Biochemist: A tryptophan stands out in the helical part of this site. What protein does it belong to, and what faces it?

Structural biologist: The target is a probable Fe(2+)-trafficking protein from Myxococcota, and the binder is a nanobody. Every structure and outcome here is computed, with nothing measured at the bench.

Biochemist: The target reads: MARNVTCIKLGREAEGLEKPPFKGDLGQRVFDNVSKDAWRMWLEHSKMLINEYRLDLTSEQGQRIWMTELEKYFWGDGSELPPEFQPKG

The starting nanobody reads: QVQLQESGGGLVQPGGSLRLSCAASGSTDSVLVMGWYRQAPGKQRELVAAISINGITNYADSVKGRFTISRDNAKNTVYLQMNSLKPEDTAVYYCTAGILLFNLGYWGQGTQVTVSS

Here is the predicted structure of the unmutated complex.
Amino acid sequence: MARNVTCIKLGREAEGLEKPPFKGDLGQRVFDNVSKDAWRMWLEHSKMLINEYRLDLTSEQGQRIWMTELEKYFWGDGSELPPEFQPKG
Amino acid sequence: QVQLQESGGGLVQPGGSLRLSCAASGSTDSVLVMGWYRQAPGKQRELVAAISINGITNYADSVKGRFTISRDNAKNTVYLQMNSLKPEDTAVYYCTAGILLFNLGYWGQGTQVTVSS
Repeated sequence: MARNVTCIKLGREAEGLEKPPFKGDLGQRVFDNVSKDAWRMWLEHSKMLINEYRLDLTSEQGQRIWMTELEKYFWGDGSELPPEFQPKG
Repeated sequence: QVQLQESGGGLVQPGGSLRLSCAASGSTDSVLVMGWYRQAPGKQRELVAAISINGITNYADSVKGRFTISRDNAKNTVYLQMNSLKPEDTAVYYCTAGILLFNLGYWGQGTQVTVSS
């Protein structure tokens, strides 16, 4: 049975994740506030970050960067592409 | 849901080689890291090797220079080439996959590797 959340990214009720995407407070916060569709959008955005920044997700530092960008994407000023990919404006 | 299927384990003499494979299927868009853990009887499960979606690798010190992890992103498959095997490598080897190394969410059933003369 699907569950709904008030999705902070979409600004409306939408189907939520079946479980937290990872352990810890941030994973729980995502579970409570982020829909499946918004999570998919983040995963696609994060793959661009992983490739461009050459993030090492096998390391604690790479994971911290990934989590920091996740938090900015949903609750900050937005997780933008690395500066070298963003148009000047 | 992600399903993981390991293969390639077995019995081998010290100094021998084995190649483990693990194929991921299902909702693989959340698979950013794949890797191998092992557990010997009476010991805690320990990391052997991991590889992120961009090809960066991490190895336990005890296997560096002997084991090589690789991944085929098109097939969602990870491989572990194990050379110069030692009796202390004897363990059940588990394929694992997920978003972050320390937060991996999916595990295979395990494949036995036994190094004995």

Numbering runs sequentially along each chain, not by an antibody scheme. Each trial swaps nanobody residues and is compared with the reference, the best design so far.

Take tryptophan in place of Leu101, a CDR3 residue resting on target Thr58. Is affinity enhanced?

Structural biologist: No, predicted affinity is comparable, so the reference stands. Tryptophan also rests on Thr58, and its extra bulk apparently adds little.

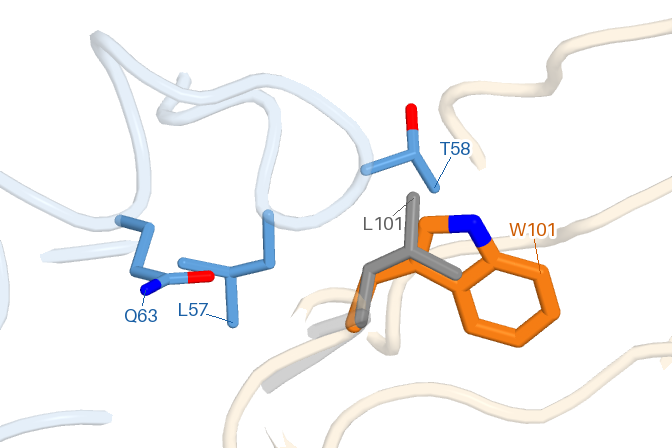
Tryptophan in place of Leu101 near target Leu57, Thr58 and Gln63, with the old side chain gray, the new orange and the target blue. Here and below, any dashes link polar atoms that lie close in one sampled model; the text counts only contacts that most of the models share.

Biochemist: In CDR2, Ala50 touches target Thr58, and Ser52 grazes Leu55, Leu57 and Thr58. With glycine in place of Ala50 and tyrosine in place of Ser52, is binding tighter?

Structural biologist: No, it is predicted to be less tight. No reliable pose emerges. Tyrosine may crowd the target loop, but either swap could be responsible.

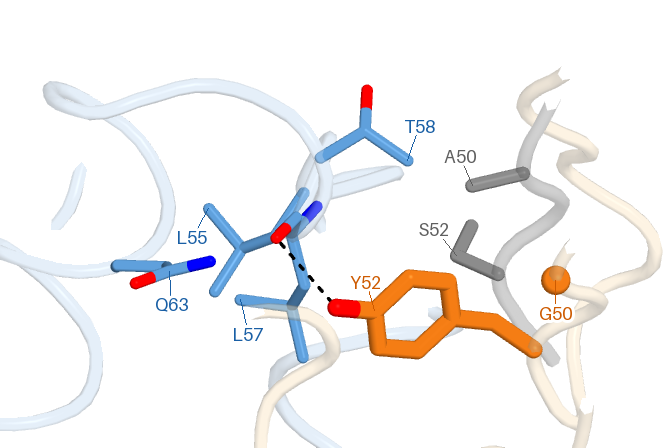
Glycine at 50 and tyrosine at 52, with target Leu55, Leu57, Thr58 and Gln63.

Biochemist: Val33 in CDR1 meets target Leu57. Asn54 in CDR2 lies against target Ile50 and hydrogen-bonds to the backbone of Ile50 and Leu55. Could leucine in place of Val33 and glutamate in place of Asn54 tighten the hold?

Structural biologist: No, the predicted hold is looser, and the pose is again uncertain. Glutamate cannot donate hydrogen bonds as asparagine does, which may contribute.

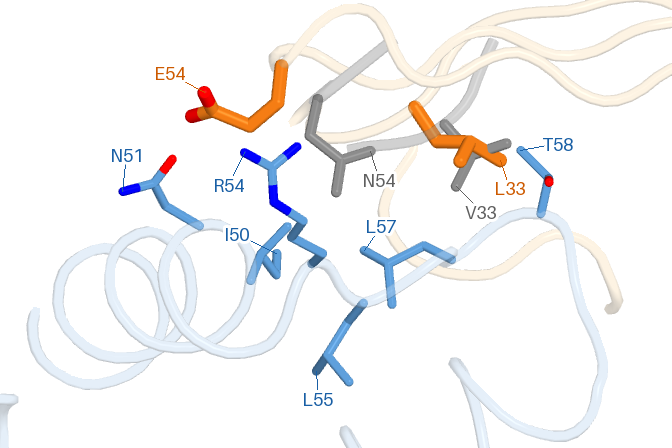
Leucine at 33 and glutamate at 54, with target Ile50, Leu55 and Leu57.

Biochemist: Suppose we put glycine in place of Ser52, beside that loop, and isoleucine in place of Leu100, which touches target Gln63, Trp66 and Met67. What happens?

Structural biologist: Probably little change in predicted binding. Isoleucine keeps only Gln63, and glycine skims Thr58. New contacts, including nanobody Tyr106 against target Lys19, may compensate.

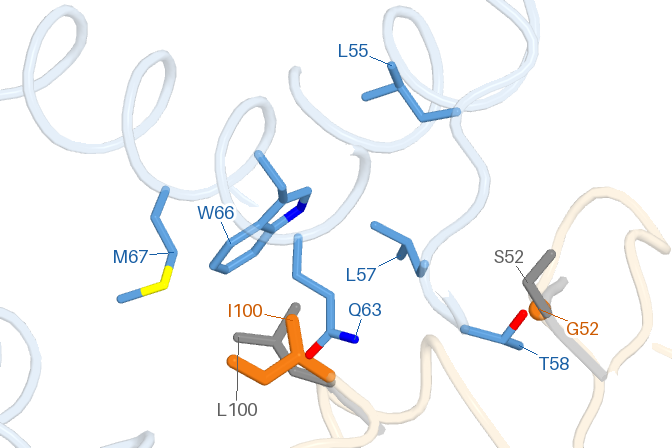
Glycine at 52 and isoleucine at 100, with target Thr58, Gln63, Trp66 and Met67.

Biochemist: Say what tyrosine in place of Leu100 does against that same helix.

Structural biologist: Nothing notable; the modelled interaction holds, and we keep the starting design. Tyrosine retains target Gln63 and Trp66 and trades Met67 for Leu57, seemingly an even exchange.

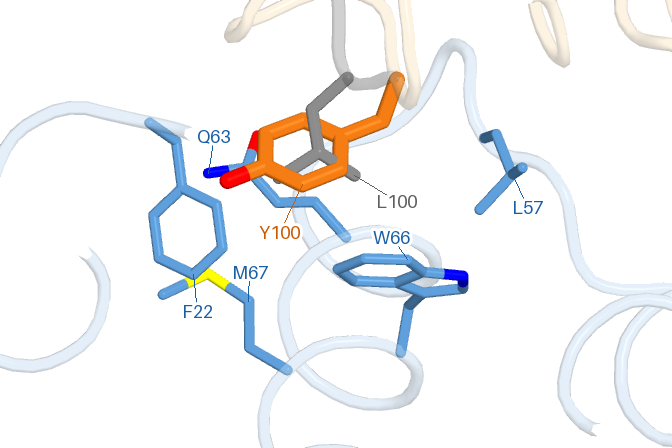
Tyrosine at 100, with target Leu57, Gln63, Trp66 and Met67.

Biochemist: Ile56 in CDR2 touches target Asp56, and Ile99 in CDR3 touches target Trp66. Should I prioritize phenylalanine in place of Ile56 with leucine in place of Ile99?

Structural biologist: Yes, predicted binding rises, and this becomes the reference. Phenylalanine spreads over target Arg54, Leu55 and Asp56, while leucine reaches Pro21 as well as Trp66. Broader packing plausibly helps, though neither swap can be credited alone.

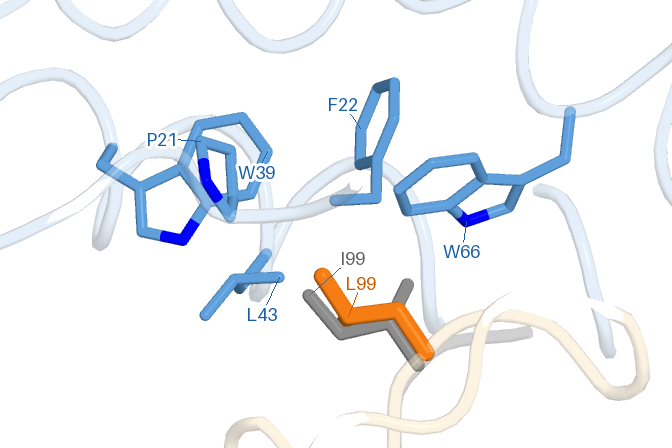
Leucine at 99, with target Pro21, Phe22 and Trp66.

Biochemist: Phe102 leans on target Glu60 and Gln63. Does serine in place of Phe102 enhance affinity?

Structural biologist: Yes, predicted affinity is enhanced, and the reference takes the serine. It hydrogen-bonds to Gln63 through both backbone and side chain, while nanobody Leu100 now touches target Leu57 and nanobody Leu101 bonds to its backbone. A small polar residue seems to suit this polar patch and let CDR3 settle.

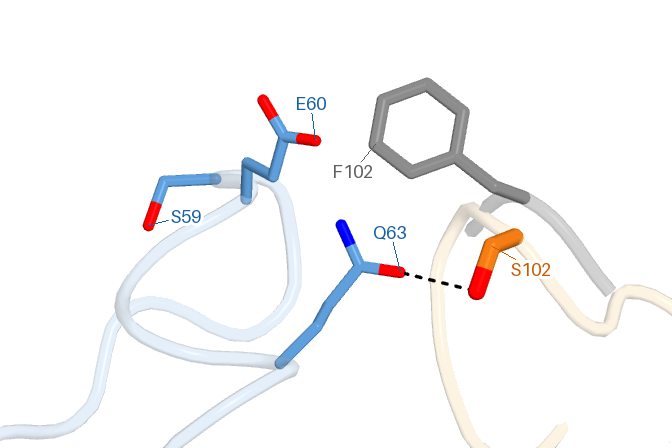
Serine at 102, with target Ser59, Glu60 and Gln63.

Biochemist: With histidine in place of Asn54, which bonds to the target backbone at Ile50 and Leu55, is binding tighter?

Structural biologist: No, it is predicted to be far less tight. Histidine touches target Ile50 and Asn51 but makes neither bond. Asparagine's short amide probably fits a geometry that the ring cannot.

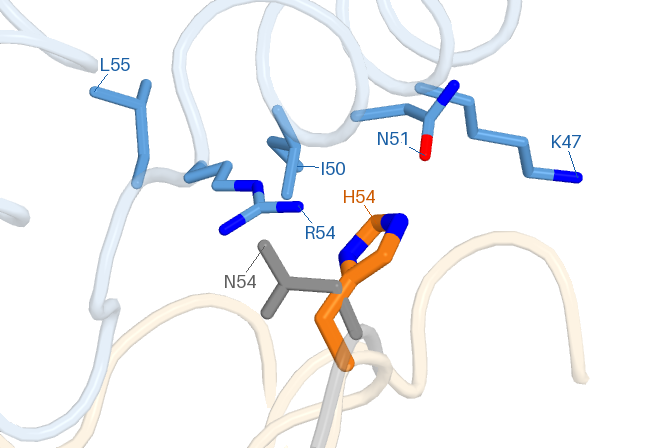
Histidine at 54, with target Ile50, Asn51 and Leu55.

Biochemist: Leu101 now pairs with the target's Leu57 backbone and rests on Thr58. Could valine in place of Leu101 tighten the hold?

Structural biologist: No, the predicted hold is looser. Valine keeps both interactions and adds a backbone bond to target Gln63, so the contacts don't explain the loss.

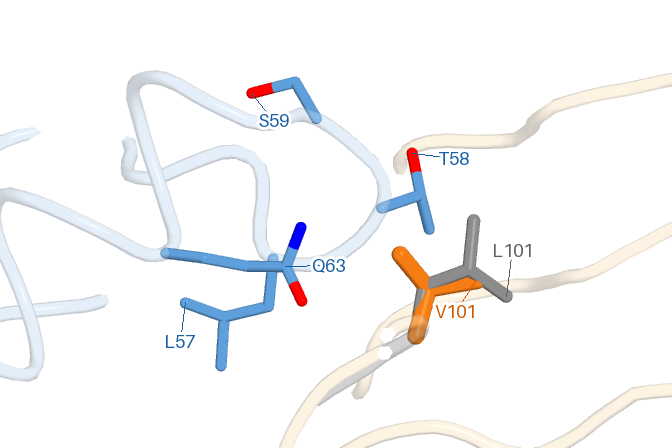
Valine at 101, with target Leu57, Thr58 and Gln63.

Biochemist: Suppose we put glutamine in place of Asn54, with its backbone partners, and valine in place of Leu100, which spans target Leu57, Gln63, Trp66 and Met67.

Structural biologist: Binding would probably weaken sharply. Glutamine keeps the bond to target Ile50 but misses Leu55, and valine falls short of Met67. One amide may be too long and the other side chain too short, but their effects aren't separable.

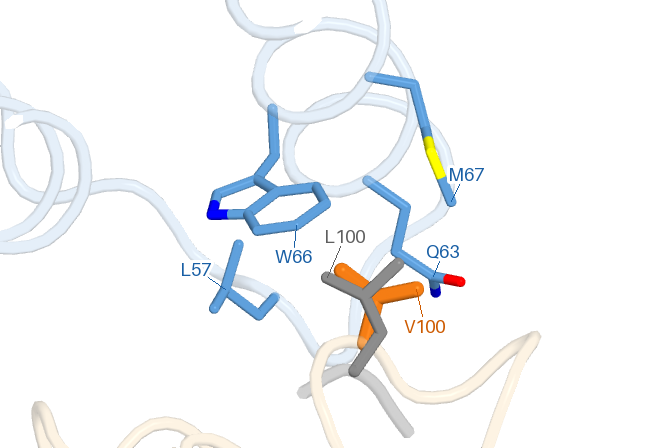
Valine at 100, with target Leu57, Gln63, Trp66 and Met67.

Biochemist: Leu32 in CDR1 nestles among target Lys47, Leu57 and Trp66, and Ile53 in CDR2 touches target Ile50. What do isoleucine in place of Leu32 and methionine in place of Ile53 do?

Structural biologist: They greatly loosen the modelled interaction. Isoleucine leaves leucine's partners for Ile50, and methionine shifts to Lys47. Both swaps stay hydrophobic, so shape likely matters here.

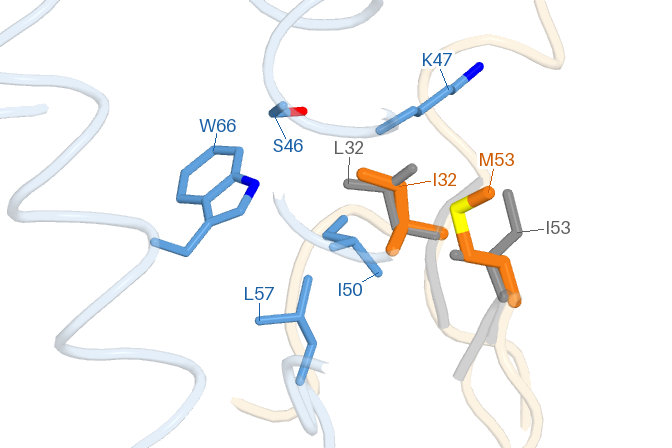
Isoleucine at 32 and methionine at 53, with target Lys47, Ile50, Leu57 and Trp66.

Biochemist: Ser30 in CDR1 brushes target Leu43, and Ser102 bonds to target Gln63. Should I prioritize threonine in place of Ser30 with histidine in place of Ser102?

Structural biologist: No, predicted binding falls. Threonine still only brushes Leu43. Histidine bonds to target Glu60 and keeps the backbone bond to Gln63, but loses serine's side-chain bond, a possible cause.

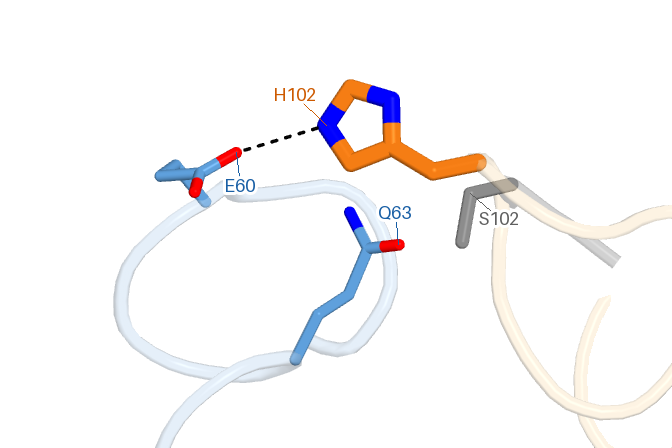
Histidine at 102, with target Glu60 and Gln63.

Biochemist: Leu100 covers the target's Trp66 patch, and Leu101 holds its Leu57 and Thr58. Do glutamine in place of Leu100 and tryptophan in place of Leu101 enhance affinity?

Structural biologist: No, predicted affinity is greatly diminished. Glutamine loses Leu57 and Trp66, and tryptophan keeps just a backbone bond to target Gln63. Tryptophan is tolerated in the starting design, so I suspect the polar glutamine, though the backgrounds differ.

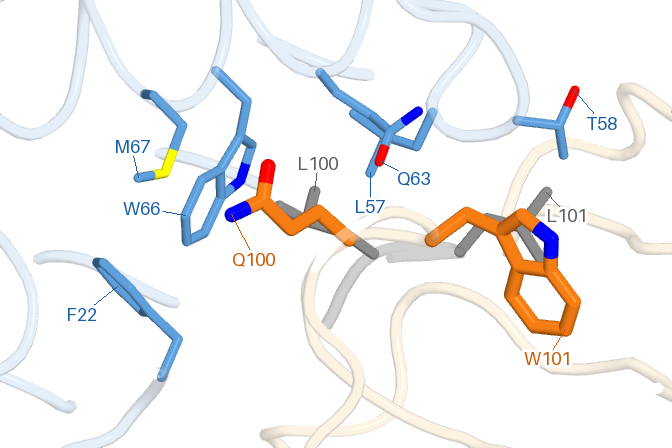
Glutamine at 100 and tryptophan at 101, with target Leu57, Thr58, Gln63 and Trp66.

Biochemist: With proline in place of Ser30, at the edge of target Leu43, is binding tighter?

Structural biologist: No, less tight in the prediction. Proline sits firmly against Leu43, but nanobody Leu32 loses target Lys47, and nanobody Leu101 loses its bond to target Leu57. The rigid ring may reshape CDR1.

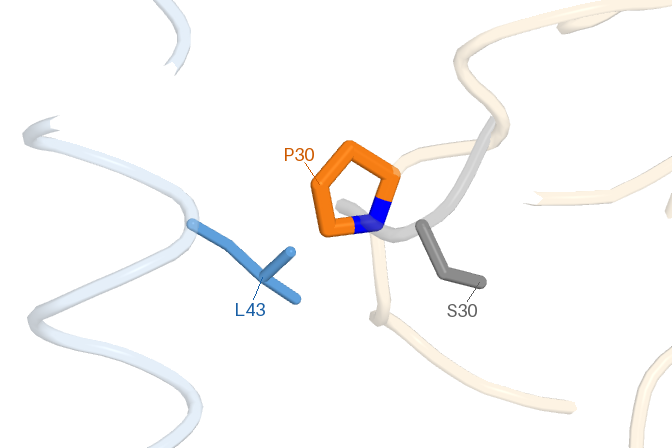
Proline at 30, with target Leu43.

Biochemist: Ala50 now just grazes target Thr58, and Ser102 bonds to Gln63. Could leucine in place of Ala50 and isoleucine in place of Ser102 tighten the hold?

Structural biologist: No, the predicted hold is much looser. Leucine meets Thr58, but isoleucine hardly reaches Gln63, and nanobody Leu100 and Leu101 both let go of target Leu57. Added bulk and the lost hydroxyl could each contribute.

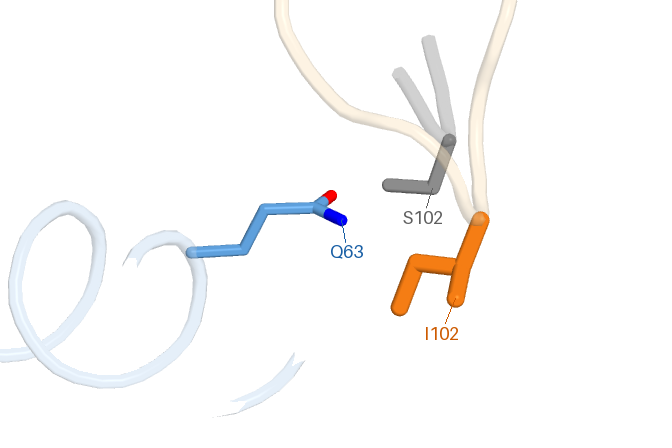
Isoleucine at 102, with target Gln63.

Biochemist: Ile51 in CDR2 skims target Thr58, which Leu101 rests on. Suppose we put phenylalanine in place of Ile51 and arginine in place of Leu101.

Structural biologist: Binding is expected to weaken severely. Phenylalanine gains nothing. Arginine still touches Thr58 and bonds to its backbone, but the pairing with target Leu57 disappears. That may matter, or phenylalanine may disturb the nanobody's own packing.

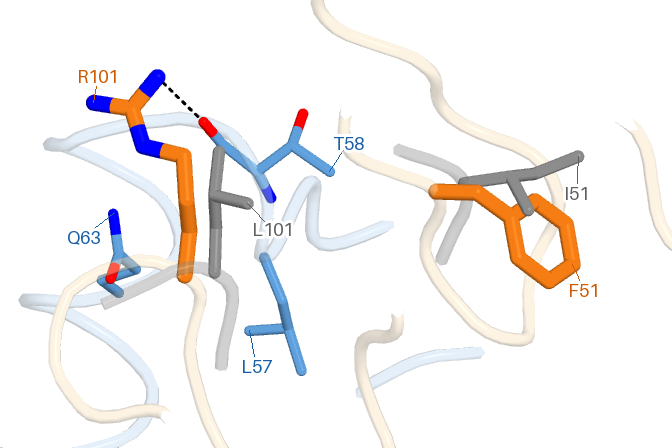
Phenylalanine at 51 and arginine at 101, with target Leu57, Thr58 and Gln63.

Biochemist: Say what glycine in place of Leu32 does, amid target Lys47, Leu57 and Trp66.

Structural biologist: It loosens the modelled interaction drastically. Only a faint touch on Leu57 remains. This swap comes alone, which suggests that leucine's filling of that hydrophobic space is important.

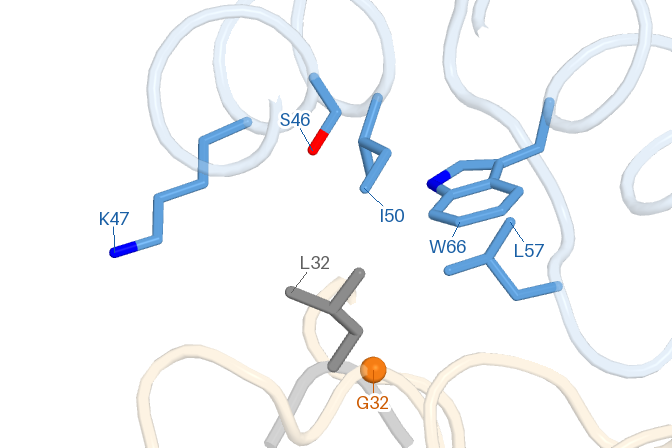
Glycine at 32, with target Lys47, Leu57 and Trp66.

Biochemist: In CDR3, Asn103 touches target Phe22, and Gly105 has no lasting contact. Should I prioritize valine in place of Asn103 with aspartate in place of Gly105?

Structural biologist: Yes, predicted binding rises, making this the reference. Valine offers Phe22 a nonpolar partner, and aspartate lies at the fringe of target Lys19 and Pro21. Attraction to the lysine might help, but no salt bridge appears and neither swap is isolated.

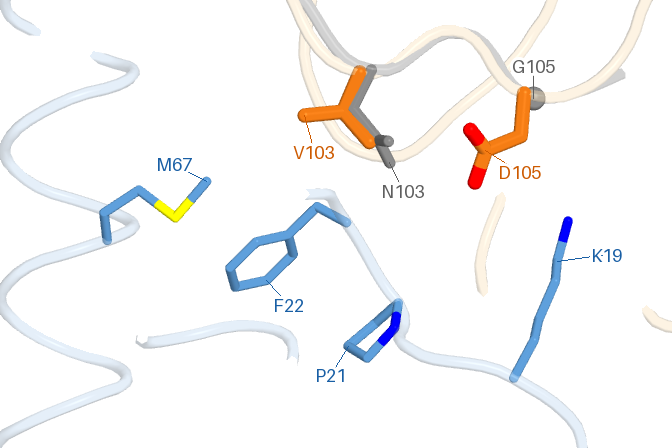
Valine at 103 and aspartate at 105, with target Lys19, Pro21 and Phe22.

Biochemist: Does isoleucine in place of Leu101, against target Leu57 and Thr58, enhance affinity?

Structural biologist: No, predicted affinity is comparable, so leucine stays. Isoleucine preserves the backbone pairing and the Thr58 contact, apparently an adequate substitute.

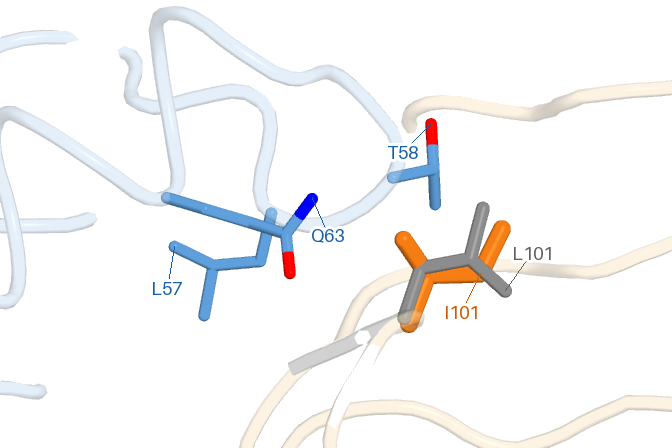
Isoleucine at 101, with target Leu57, Thr58 and Gln63.

Biochemist: Which design is best overall?

Structural biologist: The one carrying Phe56, Leu99, Ser102, Val103 and Asp105. It is predicted to bind far better than the start, with a confidently modelled interface. It reads: QVQLQESGGGLVQPGGSLRLSCAASGSTDSVLVMGWYRQAPGKQRELVAAISINGFTNYADSVKGRFTISRDNAKNTVYLQMNSLKPEDTAVYYCTAGLLLSVLDYWGQGTQVTVSS

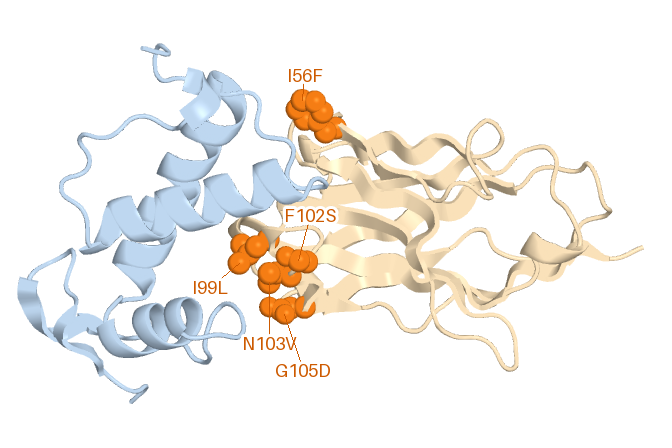
The final complex, target pale blue and nanobody pale orange, with side chains that differ from the start as orange spheres.

Biochemist: So what does this target want from a binder?

Structural biologist: The predictions favor hydrophobic cover around target Leu57 and Trp66, supplied by nanobody Leu32, Val33, Leu99 and Leu100. They favor precise hydrogen bonds too: nanobody Asn54 to the target's Ile50 and Leu55 backbone, Leu101 or isoleucine there to its Leu57 backbone, and small, polar Ser102 to its Gln63. Nanobody Phe56 over target Arg54 to Asp56, and Val103 with Asp105 near target Phe22 and Lys19, also look useful, though each arrives in a paired swap.

In the nanobody, they argue against stripping the side chain at 32, replacing Asn54, proline at 30, valine at 101 and bulk at 102. On paired evidence only, they also disfavor a polar residue at 100 and larger ones at 50 to 52.